Mutating a minibinder against translation machinery-associated protein 16

The target is translation machinery-associated protein 16 from Agaricomycetes.

Target sequence: MAPASTSKAAAATKKVKKEKLFHPASRKAGQLARHALRKGKLVDLYGFFYHAVPEEGVLTLEELHHIISDVWLTRFDEELEAERSARRKGRPKSAKEMKLEELKLREAEIYRTGMEVIDLTHPPTVELFRRWDQKEVAFIQLLRFIRIFSTDPQLALVSRPGKHLSITVPPPVPDDAMDLAEENEIKFA

Starting binder: QSDVQMSRRQIRQMLSRLIRLMRRVAGGSGADSKRLLRILRRIIRRFWRALIEFRLRRRRRRRRKRD

Computed backbone of the complex, before any changes:
Amino acid sequence: MAPASTSKAAAATKKVKKEKLFHPASRKAGQLARHALRKGKLVDLYGFFYHAVPEEGVLTLEELHHIISDVWLTRFDEELEAERSARRKGRPKSAKEMKLEELKLREAEIYRTGMEVIDLTHPPTVELFRRWDQKEVAFIQLLRFIRIFSTDPQLALVSRPGKHLSITVPPPVPDDAMDLAEENEIKFA
Amino acid sequence: QSDVQMSRRQIRQMLSRLIRLMRRVAGGSGADSKRLLRILRRIIRRFWRALIEFRLRRRRRRRRKRD
């Protein structure tokens, strides 16, 4: 019936990737991904993590969880406190206060049930991510993503293995793999 | 539309939250606190650099306009 939930919706819209229709195709995918957020909001998420990745090496999974739970998910707490402090006693919550509370609850539930994030524990992905110019969200789509859970911090399920050639070539870490993966992959790419 | 970068205000807001978190974590003494502090200092430094970059770009544009 519904072959794929989120990925399938994106795929279906991607099939209408009409260059002539396209600009709209990107927006149509945005319509289907209304729940997935506008491009600007995704860039905030990826922009944040772009600054969170270390200059060398990768994050540990534990560090990634700390960054999510203690930094990313709390990013609106100051604004929420300001809305609460500005509200006079006995008055109803402002629309902004309600929206921020709802967002925090929703994000906490997503994190509890499986948050998809760029695999910042994966060296090839982090290397590529460091090179991102912070403009093209499509570049991010080529990276490896994992699904991680606040309730099981040691679990990381690969949700997108990564499409970028630097990722799909055999393991990069051993000296042997490095010789094959990076220099011989595609003469030109 | 193809250019999607955190705004200066977004960066300053994130910096404010990072500094607040750093203070909170500094009150702890476990190994987790030390690790998180190290991560936070690094992230804070990068966000500060992003603000400086905005400032430098505006100075270069102003100098070109003046000339």
């Amino acid at each position: 019936m519904a072959p794929a939930s989120t990925s399938k919706a994106a795929a279906a819209t991607k099939k209408v990737k009409k260059e002539k229709l396209f600009h709209p195709a990107s927006r149509k995918a945005g319509q289907l991904a209304r729940h997935a957020l506008r491009k600007g909001k995704l860039v905030d998420l990826y922009g944040f993590f772009y600054h969170a990745v270390p200059e060398e090496g990768v994050l540990t999974l534990e560090e990634l969880h700390h960054i999510i739970s203690d930094v990313w998910l709390t990013r609106f707490d100051e604004e929420l406190e300001a809305e609460r402090s500005a509200r006079r006693k006995g008055r109803p919550k402002s629309a902004k206060e309600m929206k921020l509370e709802e967002l925090k609850l929703r994000e906490a539930e997503i994190y509890r049930t499986g948050m998809e994030v760029i695999d910042l524990t994966h060296p090839p992905t982090v290397e590529l991510f460091r090179r991102w110019d912070q403009k093209e969200v499509a570049f991010i789509q080529l990276l490896r993503f994992i699904r991680i859970f606040s309730t099981d911090p040691q679990l990381a399920l690969v949700s997108r293995p990564g499409k970028h050639l630097s990722i799909t070539v055999p393991p990069p870490v051993p000296d042997d793999a490095m010789d094959l993966a990076e220099e011989n992959e595609i003469k030109f790419a | 539309q193809s250019d999607v970068q955190m705004s200066r205000r977004q960066i300053r807001q994130m910096l404010s939250r990072l500094i607040r978190l750093m203070r909170r974590v500094a009150g702890g003494s476990g190994a987790d606190s030390k690790r998180l502090l190290r991560i936070l200092r690094r992230i804070i430094r990068r966000f500060w650099r992003a603000l400086i970059e905005f400032r430098l770009r505006r100075r270069r544009r102003r100098r070109r306009k003046r000339d």

Every structure here is computed rather than measured, and each verdict on binding comes from assessing those predicted interfaces.

The first candidate, R20->Q/L36->D, comes out far behind the starting binder in the prediction. That binder is our template, the best design so far, on which each candidate is built and judged. Its R20 in helix 1 grazes target E78, and its L36 in helix 2 grazes target H66 and D70. The mutant has no reliable pose. Losing a positive charge and adding a negative one near these acids could both hurt, but their effects cannot be separated.

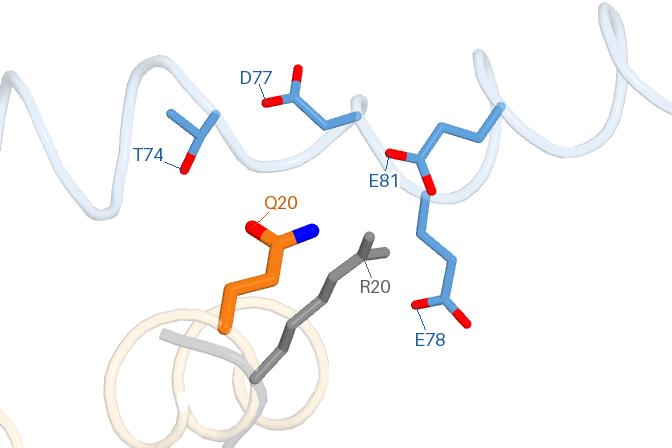
R20->Q, with the variant laid onto the template's pose, near target T74, D77, E78 and E81 (old side chain gray, new one orange, target residues blue). Only one of the repeated predictions is pictured each time, with dashes for its possible hydrogen bonds; some don't hold up in repeat predictions, and the text doesn't count them.

With F47->L, predicted affinity decreases sharply. The template's F47, in helix 2, rests against target F48 and H51, whereas the leucine version cannot be placed with confidence. In this template, the smaller side chain may cover those rings too poorly.

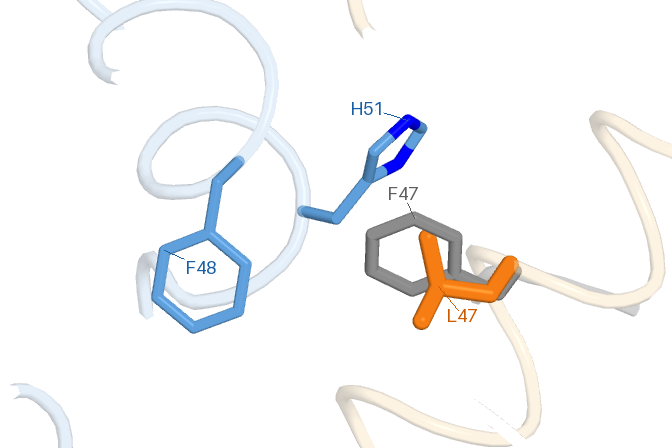
F47->L beside target F48 and H51.

D3->E is less likely to bind, by the model. Binder D3, in the N-terminal loop, only brushes target K135. Glutamate keeps the charge and adds a methylene, yet the pose becomes uncertain, which so faint a contact does not explain.

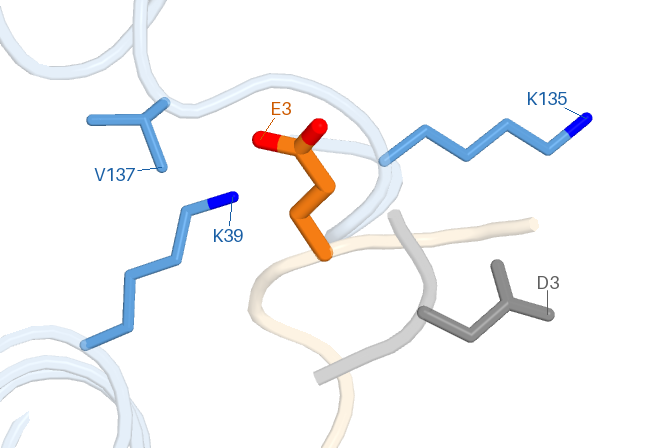
D3->E with target K39, K135 and V137.

Q10->T is predicted to stabilize the complex. In helix 1, the binder's glutamine hydrogen-bonds to target D44, while the shorter threonine makes no lasting contact in this model. Elsewhere, binder R17 gains a hydrogen bond to target T74 and binder R35 one to the backbone of target V58, although binder L21 and R42 lose packing on target V71 and P54, respectively. The benefit may therefore come from how the helices settle. T10 enters the template.

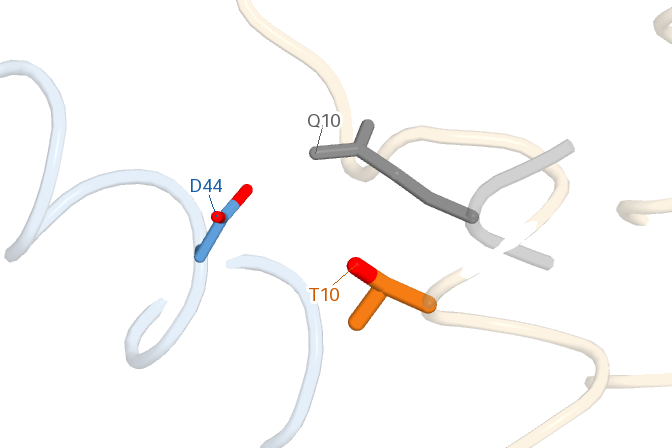
Q10->T near target D44.

Next, Q13->R comes out ahead in the prediction. The helix 1 glutamine lies against target R75 and hydrogen-bonds to target E79. Arginine keeps the R75 contact, reaches target F76 and forms a salt bridge with E79, while binder D3 settles against target K135. A long side chain with a positive tip plausibly suits a site offering both packing surface and an acid. R13 is carried forward.

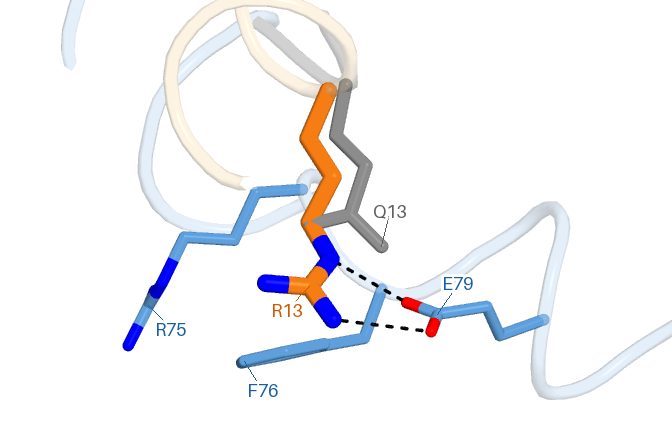
Q13->R among target R75, F76 and E79.

M6->Y is expected to reduce affinity greatly. From the N-terminal loop, binder M6 nestles against target G47, F48 and H51; with tyrosine, no dependable pose emerges. Flexible methionine can follow the shallow surface over a glycine, where a broad, rigid ring probably fits badly.

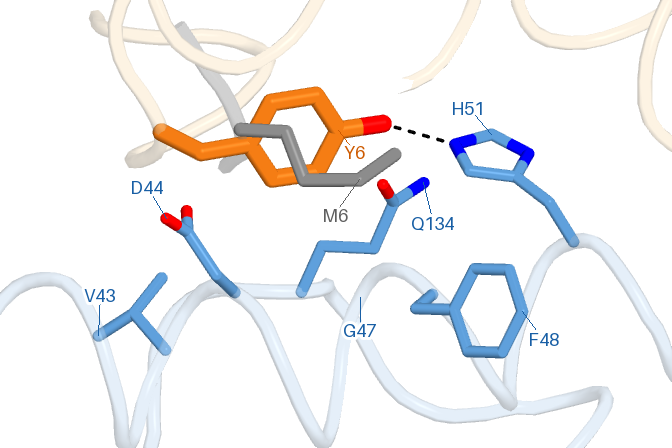
M6->Y with target V43, D44, G47, F48, H51 and Q134.

For M14->F, the model makes binding much less likely. Binder M14 projects from helix 1 onto target F48, W72 and R75. Phenylalanine is also hydrophobic, but leaves the binder without a convincing placement, suggesting that shape matters here as well as nonpolar character.

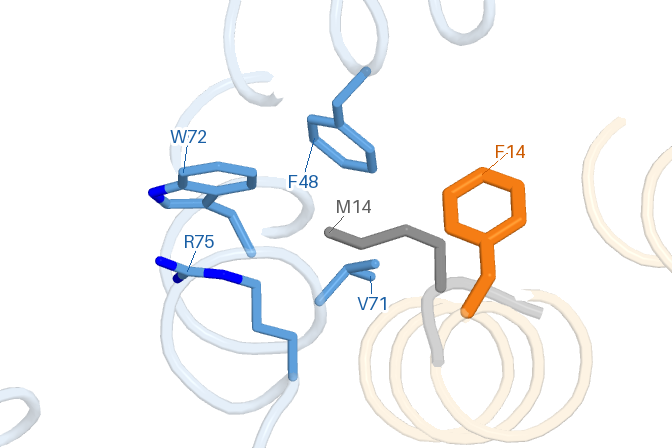
M14->F, with the variant laid onto the template's pose, among target F48, V71, W72 and R75.

L21->K is predicted to destabilize the complex substantially. The helix 1 leucine packs against target H66 and D70. Lysine keeps only D70, adding a salt bridge to it, and the pose shifts: binder M6 leaves target F48 and H51, and a hydrogen bond that binder T10 makes to target D44 in the current template disappears. The new charge pair apparently cannot repay the disturbance.

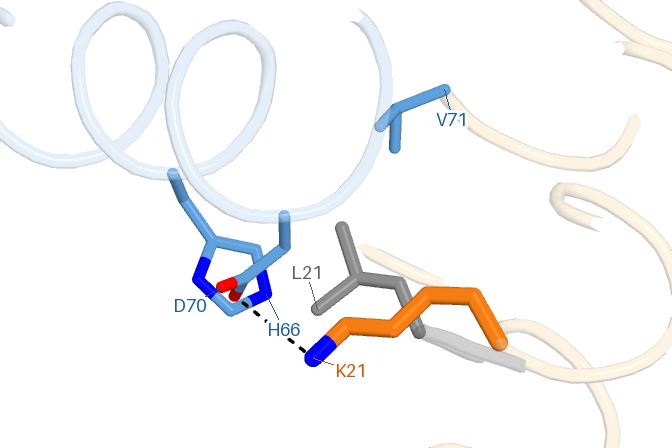
L21->K near target H66, D70 and V71.

I43->L falls far behind in the prediction. In helix 2, the isoleucine touches target A52; leucine retains this and adds target I67. Binder R20 and R35 also gain salt bridges to target E78 and E62, respectively. However, binder S16 loses its hydrogen bond to target E78, binder R17 leaves target V71, and binder L21 leaves target H66. Altered branching may unsettle helix 1, though the contacts do not account for so large a drop.

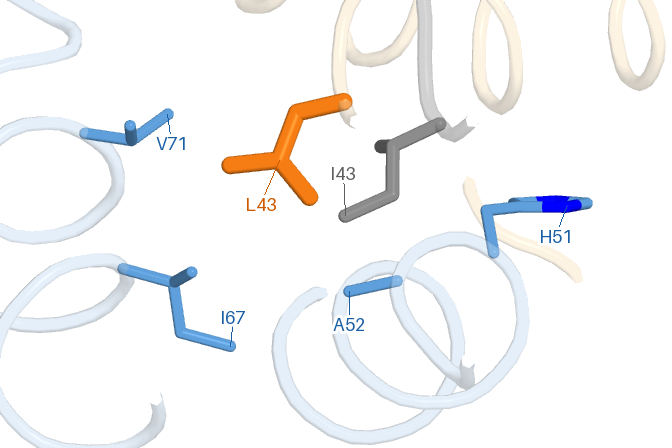
I43->L with target H51, A52, I67 and V71.

With R17->Q/F47->L, predicted affinity increases. Binder Q17 preserves the arginine's packing on target V71 and T74 and its hydrogen bond to T74, so the charge seems unnecessary. Binder L47 keeps target H51 but gives up F48. New hydrogen bonds join the backbone of binder S7 to target D44, and binder R42 to the backbone of target V53; binder I39 meets target E63, while binder D3, M6 and L21 shed some packing.

Recall that F47->L alone fared very poorly in the starting binder. Its effect seems to depend on context, but with positions 10 and 13 also changed since then, we cannot assign the gain to either mutation. Both join the template.

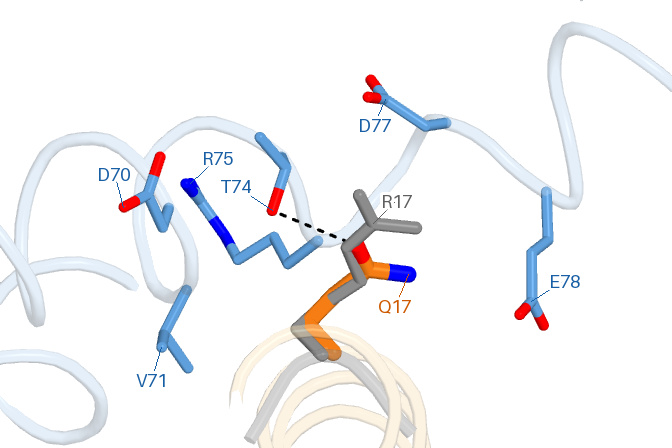
R17->Q with target D70, V71, T74, R75, D77 and E78.

M14->L leaves predicted affinity about the same. Binder L14 covers target F48, V71, W72 and R75 just as methionine does, although a backbone hydrogen bond between binder V4 and target Q134 is lost. Given the phenylalanine result, this patch seems to prefer a medium-sized, nonaromatic side chain. The template keeps M14.

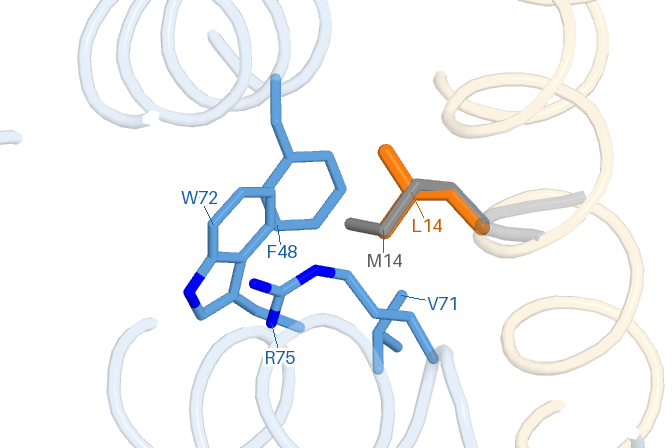
M14->L against target F48, V71, W72 and R75.

The pair L21->N/R35->Y is expected to reduce affinity markedly. Binder L21 rests on target D70, whereas asparagine merely skims target D70, V71 and T74. In helix 2, binder R35 hydrogen-bonds to the backbone of target V58 and forms a salt bridge with target E63; uncharged tyrosine keeps only a glancing contact with E63. Binder Q17 also loses its hold on target V71 and T74, and binder I39 leaves target L59. Either mutation could be responsible.

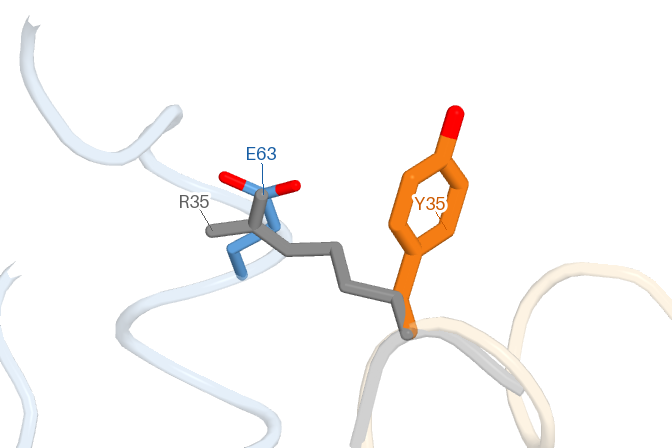
R35->Y near target E63, with the old binder laid onto the new pose.

M14->L/R20->K comes out roughly level with the template in the prediction. Binder L14 again reproduces the methionine's contacts, while K20 loses the arginine's salt bridge to target E78 and finds no steady partner. Since M14->L alone is neutral, that bridge appears dispensable. Neither mutation is kept.

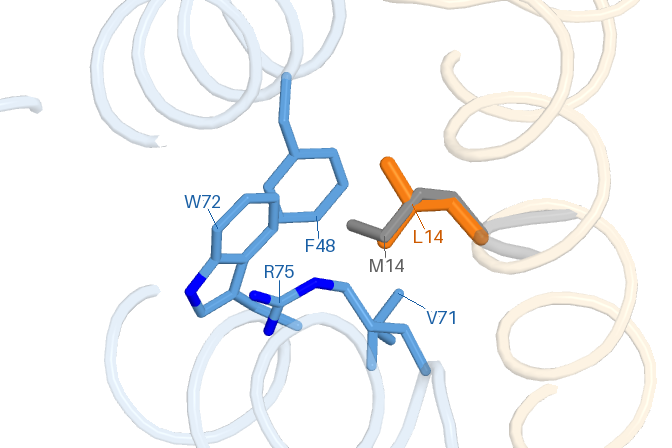
M14->L among target F48, V71, W72 and R75.

Q5->M/L47->A is far less likely to bind, by the model. In the binder's loop, glutamine lightly touches target V43 and D44, while methionine lies against target W132 and Q134. Binder A47 loses the leucine's contact with target H51. Binder V4 also loses its backbone hydrogen bond to target Q134, and binder I39 parts from target E63. A displaced loop, a gap beside H51, or both could explain the result.

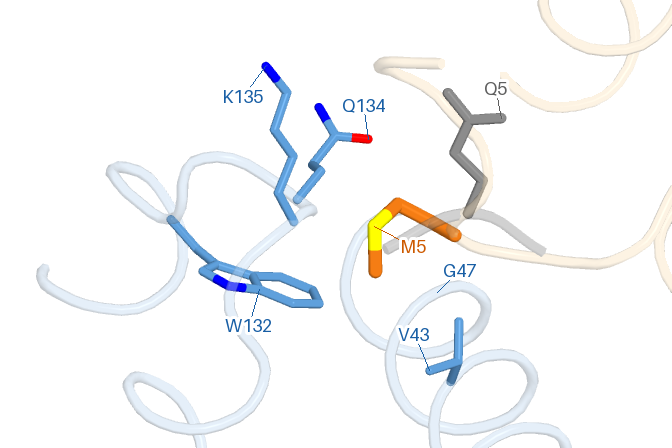
Q5->M with target V43, G47, W132, Q134 and K135.

R12->Q is predicted to leave the stability of the complex essentially unchanged. Neither side chain at this helix 1 position makes sustained contact with the target, which probably explains the indifference. The template retains R12.

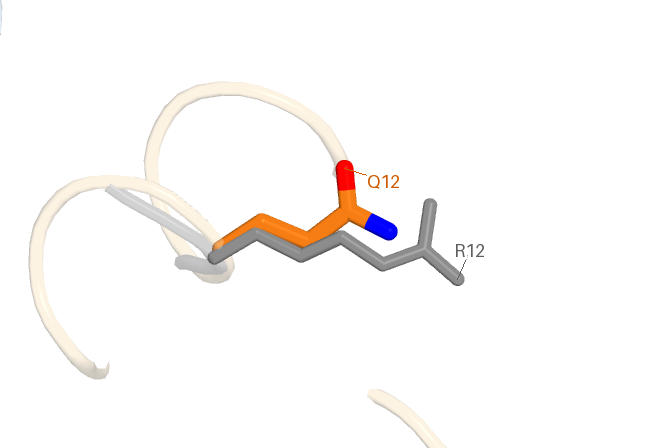
R12->Q, with no target residue close enough to be drawn.

The best design overall carries Q10->T/Q13->R/R17->Q/F47->L. It comes out far ahead of the starting binder in the prediction, with a confidently modelled interface.

Final binder: QSDVQMSRRTIRRMLSQLIRLMRRVAGGSGADSKRLLRILRRIIRRLWRALIEFRLRRRRRRRRKRD

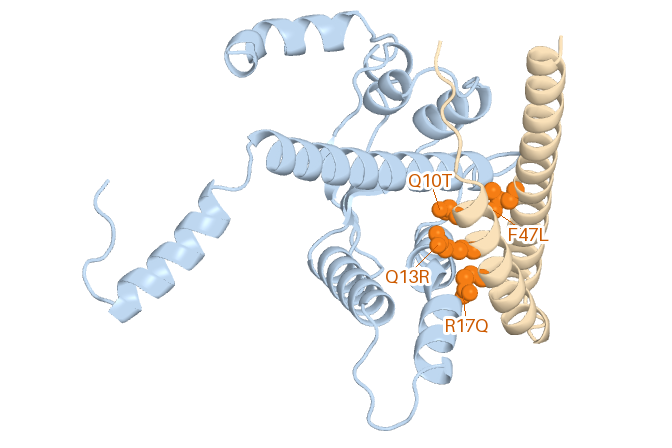
The whole final complex, with the target pale blue, the binder pale orange and side chains that differ from the start as orange spheres.

What does this target want? The predictions favor a nonpolar core of well-fitting side chains: binder M6 over target G47 and F48, methionine or leucine at binder position 14 against target F48, V71, W72 and R75, leucine at 21 beside target D70, and isoleucine at 43 against target H51 and A52. Binder position 47 covers target H51, with leucine serving in the final combination.

Around that core, the predictions favor threonine at binder position 10, which hydrogen-bonds to target D44 in the final model, and arginine at 13, paired with target E79. Binder Q17 supplies a hydrogen bond to target T74, and binder R35 engages target E63 and the V58 backbone. Binder V4, R42 and R46 also hydrogen-bond to the target's backbone, though they were never varied. Binder position 12 tolerates glutamine, and 20 tolerates lysine.

The predictions disfavor aromatic rings at binder positions 6 and 14, lysine at 21, and even the conservative D3->E and I43->L. Aspartate at 36, glutamine at 20, asparagine at 21, tyrosine at 35, methionine at 5 and alanine at 47 deserve caution, although each was tested only in a pair. On this target, an added salt bridge seems to help the prediction only when the surrounding packing survives.